The chemical problem here is to cover a patch of aromatic and aliphatic side chains bordered by charged residues and glycine-rich loops. The patch belongs to a lipid/polyisoprenoid-binding YceI-like domain-containing protein from Brevundimonas, and the design is an 83-residue minibinder. Every structure and every effect on binding below comes from computation, not experiment.

Target: MAPASGPAAFTYEEPDDISGYYLPASDAEAGGYVLDHVFLGQPAEFEAWQAGTRSATFAPVMLEFQNAATTQRIGMEADGPGRGIRVLPTRYSLDGGRVHFEGTARPIGRVVFDGRLDKDALASAKRNLGGAETPVVVGRLKVGGEVVENVRLAWFGGD

Starting binder: MGKLVIKKDGKKVKEIDLPFTLAGIDVIFYFPDKDHEYALQINDKETGKTYLIESNDASDFVYLIKWAFIKIFRLRKKLKKLQ

The binder lays its helix across the site, with Tyr63, Trp67 and Ile70 all meeting the target's Tyr21. Each round makes a pair of swaps in the best design so far, initially this one.

The first round combines K49L and D57F. The binder's strand residue Lys49 forms a salt bridge with target Glu77, and its loop residue Asp57 hydrogen-bonds to target Ser55 and Thr57. The pair confers greatly diminished predicted binding, with no reliable placement of the binder. Neither hydrophobic replacement can make those polar bonds, which may be why.

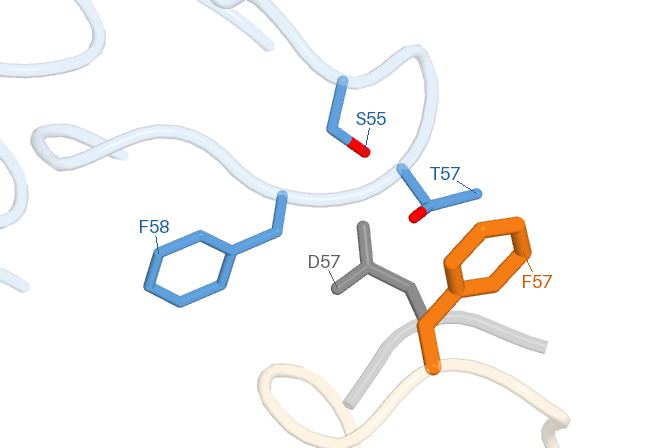
D57F near target Ser55, Thr57 and Phe58, overlaid on the earlier pose, with the old side chain gray, the new one orange and target residues blue. These views use one predicted model apiece and draw its polar contacts as dashes; some don't hold up in repeat predictions, and the text doesn't count them.

Next come S59W and L64R on the helix, where Ser59 touches target Phe58 and Leu64 rests on target Pro81. These swaps weaken modelled binding. Trp59 reaches the target's Glu45 and Ala48 as well as Phe58, but Arg64 lies close to target Arg86, and repulsion plausibly outweighs the added surface.

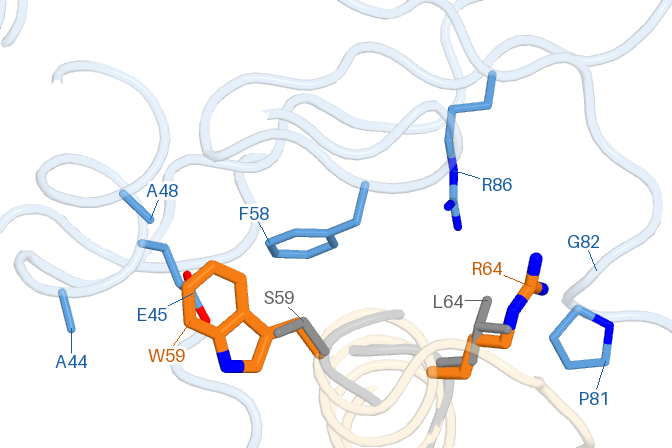
L64R and S59W with target Glu45, Ala48, Phe58, Pro81 and Arg86.

L64F changes the same leucine, alongside K77L, which replaces a helix lysine bonded to the backbone of target Gly131. According to the prediction, the binder becomes far worse at holding the target. No dependable complex emerges; the ring may fit poorly against Pro81, and leucine cannot supply the lysine's hydrogen bond.

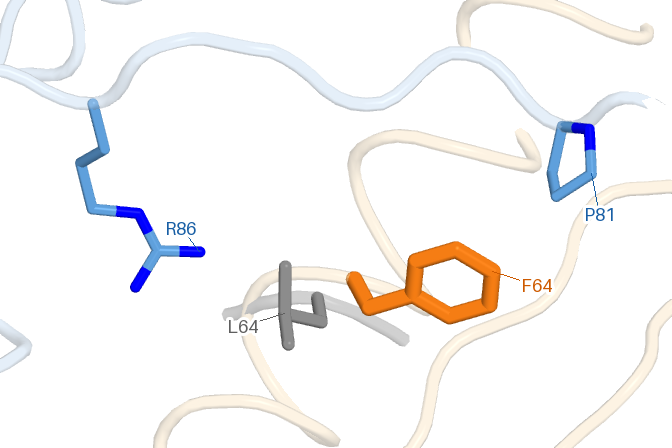
L64F beside target Pro81 and Arg86.

Binder Ala68 also sits against target Pro81, whereas Leu79, farther along the helix, has no lasting contact. With A68M and L79I, the binder is expected to bind much worse. Its position becomes uncertain, perhaps because methionine needs more room than the proline allows.

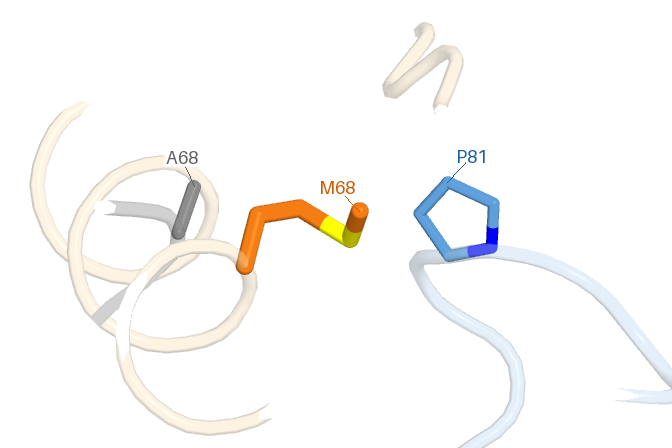
A68M beside target Pro81.

D60W replaces the helix aspartate that pairs with target Arg86, and K77S shortens the lysine reaching target Gly131. In silico, this looks like a severe downgrade. The model cannot settle on a complex, and losing polar anchors at both ends of the helix contact is a reasonable explanation.

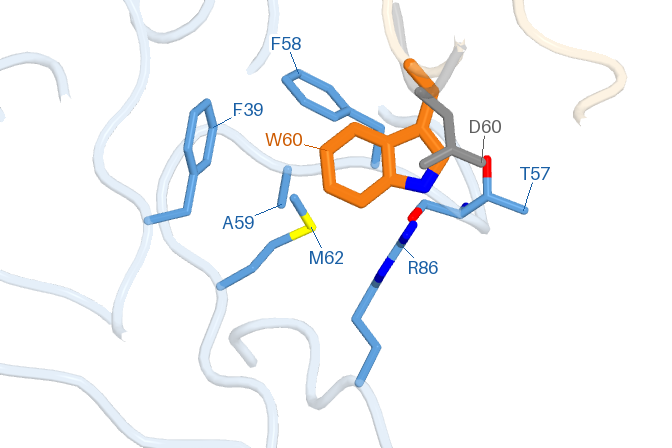
D60W overlaid on the earlier pose, near target Thr57, Phe58 and Arg86.

K66R and F73S alter helix residues that lean on target Tyr21 and graze target Asp159, respectively. Together they confer sharply reduced predicted binding. There is no trustworthy pose to inspect, and since the charge is kept and the phenylalanine's contact is marginal, the contacts offer little explanation.

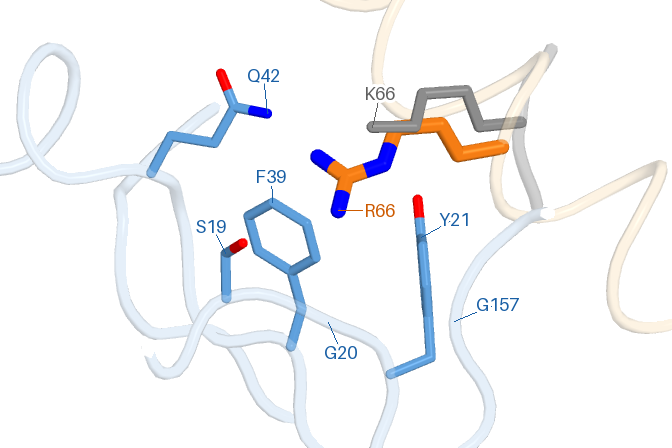
K66R with target Tyr21, Phe39 and Gln42.

Y63W and I70L fall in the middle of the interface. Binder Tyr63 nestles among target Tyr21, Phe39, Phe58, Met62 and Arg86, hydrogen-bonding to His37 and the Tyr21 backbone, while binder Ile70 covers target Tyr21, Phe156 and Gly158. The swaps greatly weaken computed binding and leave the docking unresolved. Tryptophan is larger and lacks the hydroxyl, so it probably suits this pocket poorly, though the leucine may contribute.

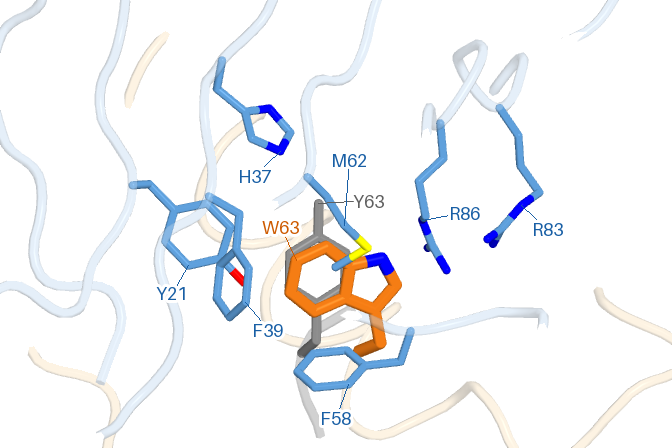
Y63W among target Tyr21, His37, Phe39, Phe58, Met62 and Arg86.

M1Y changes the binder's first residue, which has no steady contact, and D60E lengthens the acid paired with target Arg86. The prediction makes this binder better at holding the target, and both swaps carry forward. Glu60 keeps the salt bridge, lies along the arginine and hydrogen-bonds to target Thr57, which binder Asp57 releases. Tyr1 stays uninvolved, so glutamate's extra reach is the likelier cause, although it is not tested alone.

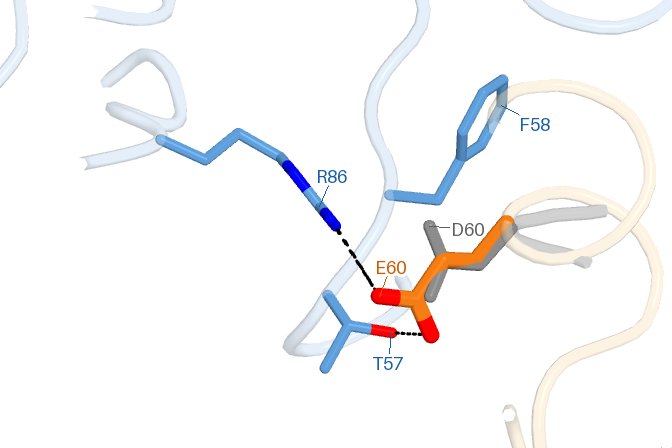
D60E with target Thr57, Phe58 and Arg86.

I70L returns with K71D, which replaces a helix lysine now bonded to the backbone of target Asp79. The binder ends up with poorer predicted binding than the best design so far. Leu70 trades target Gly158 for Leu23, Asp71 makes no stable contact, and the pose shifts. Binder Arg74 gains a salt bridge to target Asp36, but Trp67 and Ala68 lose their contacts with target Leu23 and Pro81, suggesting a less well seated helix.

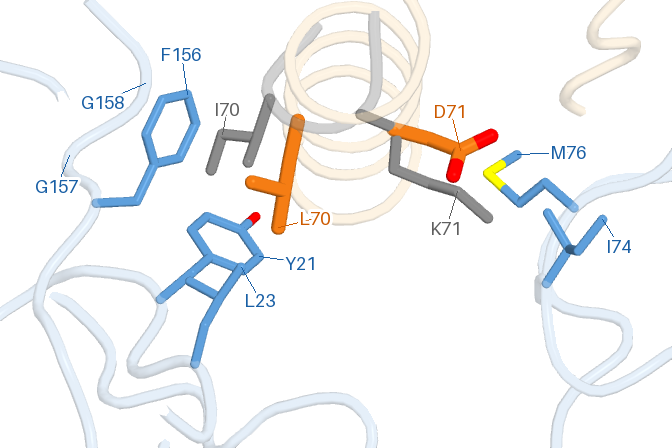
I70L and K71D with target Tyr21, Leu23, Met76 and Phe156.

E60P and A68R replace the binder's partner for target Arg86 and Thr57 and its small contact with Pro81. Computationally, this is a major step down, with no credible docking. Proline removes the charge and may distort the helix, while arginine, like methionine earlier, could crowd Pro81.

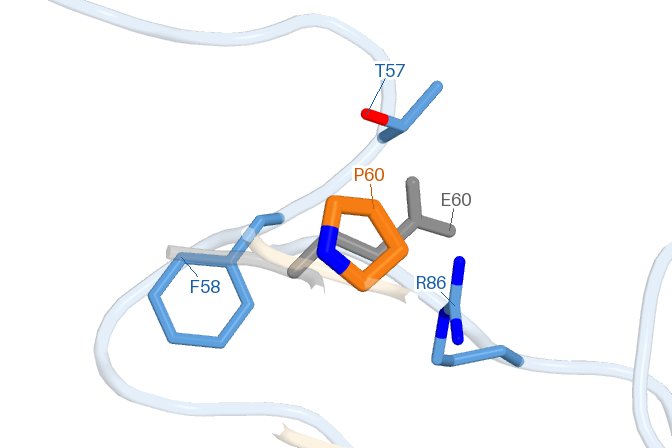
E60P near target Thr57, Phe58 and Arg86.

D57Q changes the loop aspartate bonded to target Ser55, and E60K reverses the charge facing target Arg86. Against the best design so far, modelled binding falls steeply. The pose is again unreliable; a lysine would be expected to repel the arginine, though the glutamine's share is unknown.

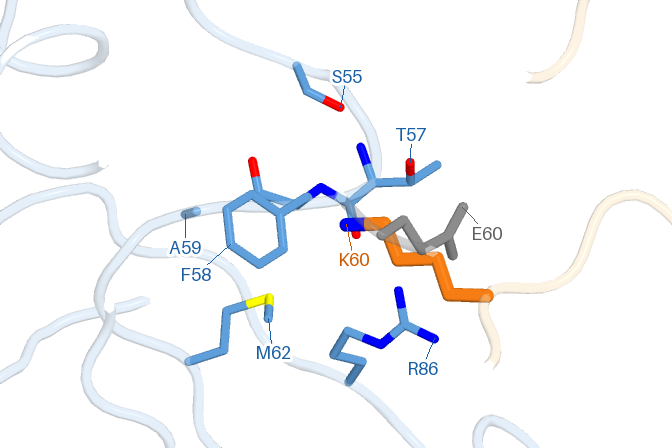
E60K overlaid on the earlier pose, near target Thr57, Phe58 and Arg86.

V5E, in the first strand, and F73R, on the helix, alter residues with no persistent target contact in this design. They leave predicted binding about as it is and are not kept. Glu5 remains outside the interface and Arg73 only brushes target Gly130 and Phe156, apparently too lightly to matter.

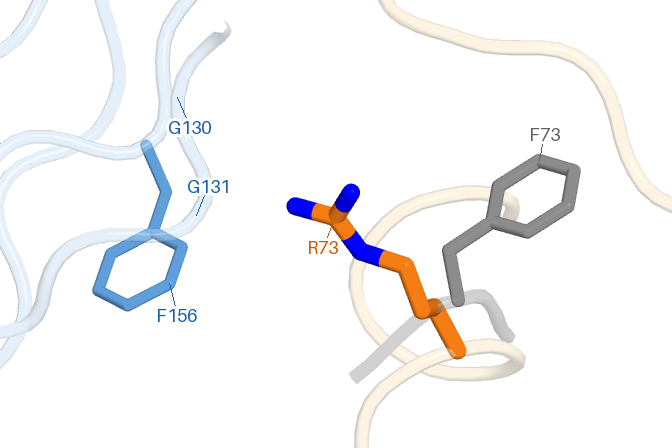
F73R near target Gly130, Gly131 and Phe156.

L22F changes a loop residue outside the interface, and S59N the serine against target Phe58. By prediction, the binder is no better or worse at holding the target, so neither is retained. Asn59 preserves the serine's contact and Phe22 adds none, which fits the outcome.

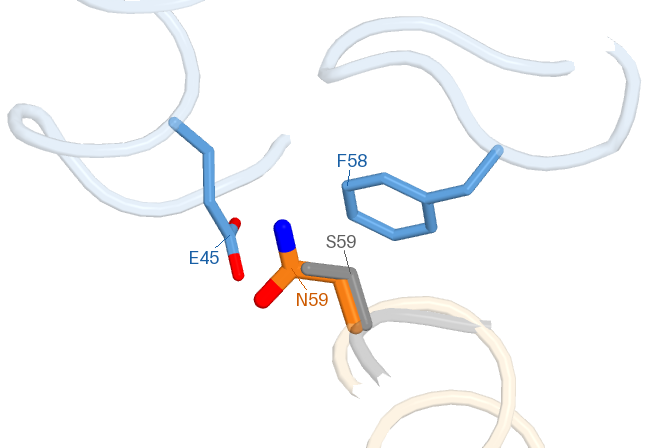
S59N with target Glu45 and Phe58.

P19K and F20R replace neighboring loop residues, neither in regular contact with the target. The binder is expected to bind better, and this becomes the best design so far. Lys19 lies against target Leu129 and Asp159, while Arg20 touches Leu129 and hydrogen-bonds to its backbone. Long side chains with polar tips seem to extend the interface here, though the credit cannot be divided between them.

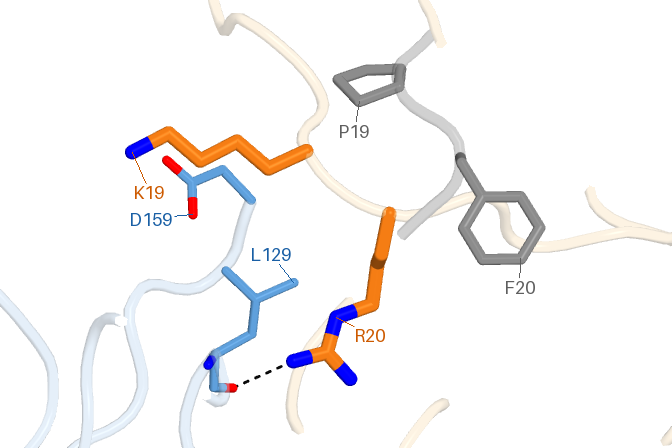
F20R and P19K with target Leu129 and Asp159, the old binder overlaid on the new pose.

L64I revisits the leucine on target Pro81, and F69Y changes a helix residue that skims target Gly158. The calculation points to a downgrade. Ile64 touches target Pro81 and Gly82, Tyr69 has no steady partner, and binder Arg20 no longer rests against target Leu129. New hydrogen bonds from binder Tyr63 and Trp67 apparently do not compensate; the altered branching may reseat the helix.

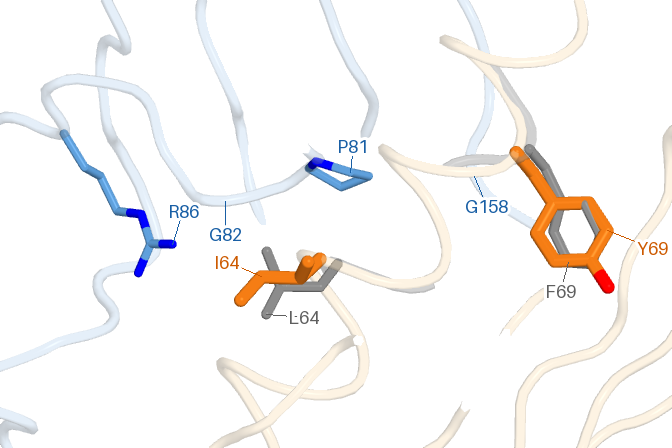
L64I and F69Y with target Pro81, Gly82, Arg86 and Gly158.

L22F and F73R now come together, again replacing residues without steady contacts. They confer diminished predicted binding, although each appeared earlier in a neutral pair. Arg73 just reaches target Asp159, while binder Lys19 loses that residue and Arg20 lets go of target Leu129. Disturbance of the loop probably outweighs a new salt bridge between binder Lys78 and target Glu77.

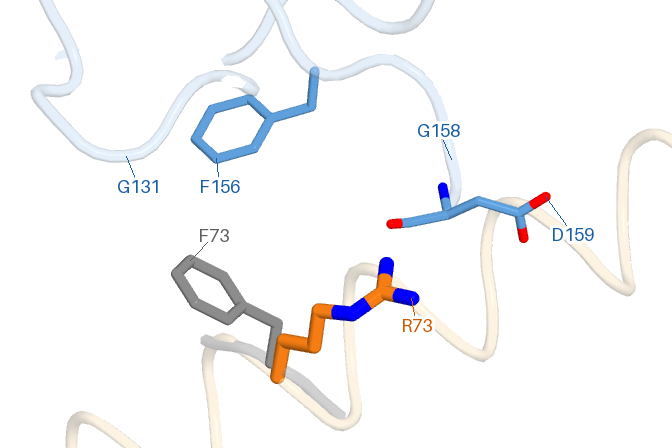
F73R near target Gly131, Phe156, Gly158 and Asp159.

D17K reverses a strand charge lying lightly against target Asp159, and K66Q replaces the lysine spanning target Tyr21 and Gly158. The swaps weaken computed binding. Lys17 finds no stable partner, and Gln66 hydrogen-bonds to Tyr21 but leaves Gly158. Binder Lys19 and Arg20 again lose target Asp159 and Leu129, respectively, which may account for the decline.

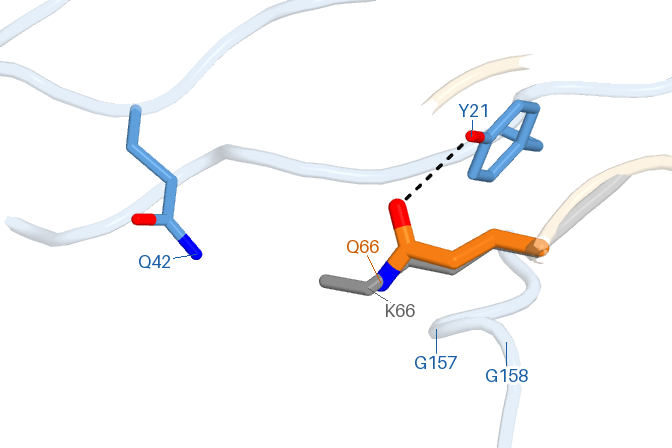
K66Q with target Tyr21, Gln42, Gly157 and Gly158.

The best design overall carries M1Y, P19K, F20R and D60E, and has a confidently modelled interface and better predicted binding than the start.

Final binder: YGKLVIKKDGKKVKEIDLKRTLAGIDVIFYFPDKDHEYALQINDKETGKTYLIESNDASEFVYLIKWAFIKIFRLRKKLKKLQ

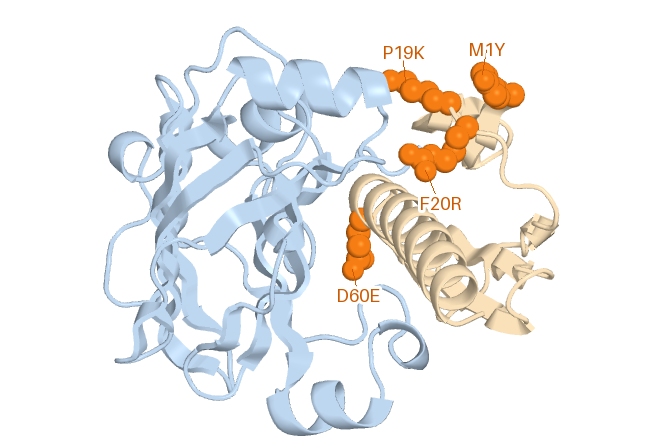
The final complex, with the target pale blue, the binder pale orange and the changed side chains as orange spheres.

For this target, the predictions favor a helix presenting Tyr63, Trp67 and Ile70 to the surface around the target's Tyr21, Leu23, His37 and Phe156, flanked by binder Lys66 and Arg74. They favor leucine at binder position 64 and a small alanine at 68 against target Pro81, an acid at 60, preferably glutamate, facing target Arg86, and lysine at 77 reaching target Gly131. Long, basic side chains at binder positions 19 and 20 add a foothold at target Leu129 and Asp159. With the caution that every swap came in a pair, the predictions argue against positive charge near Arg86, extra bulk against Pro81 or in the tyrosine's pocket, removing the polar anchors, and changes that pull the loop away from Leu129.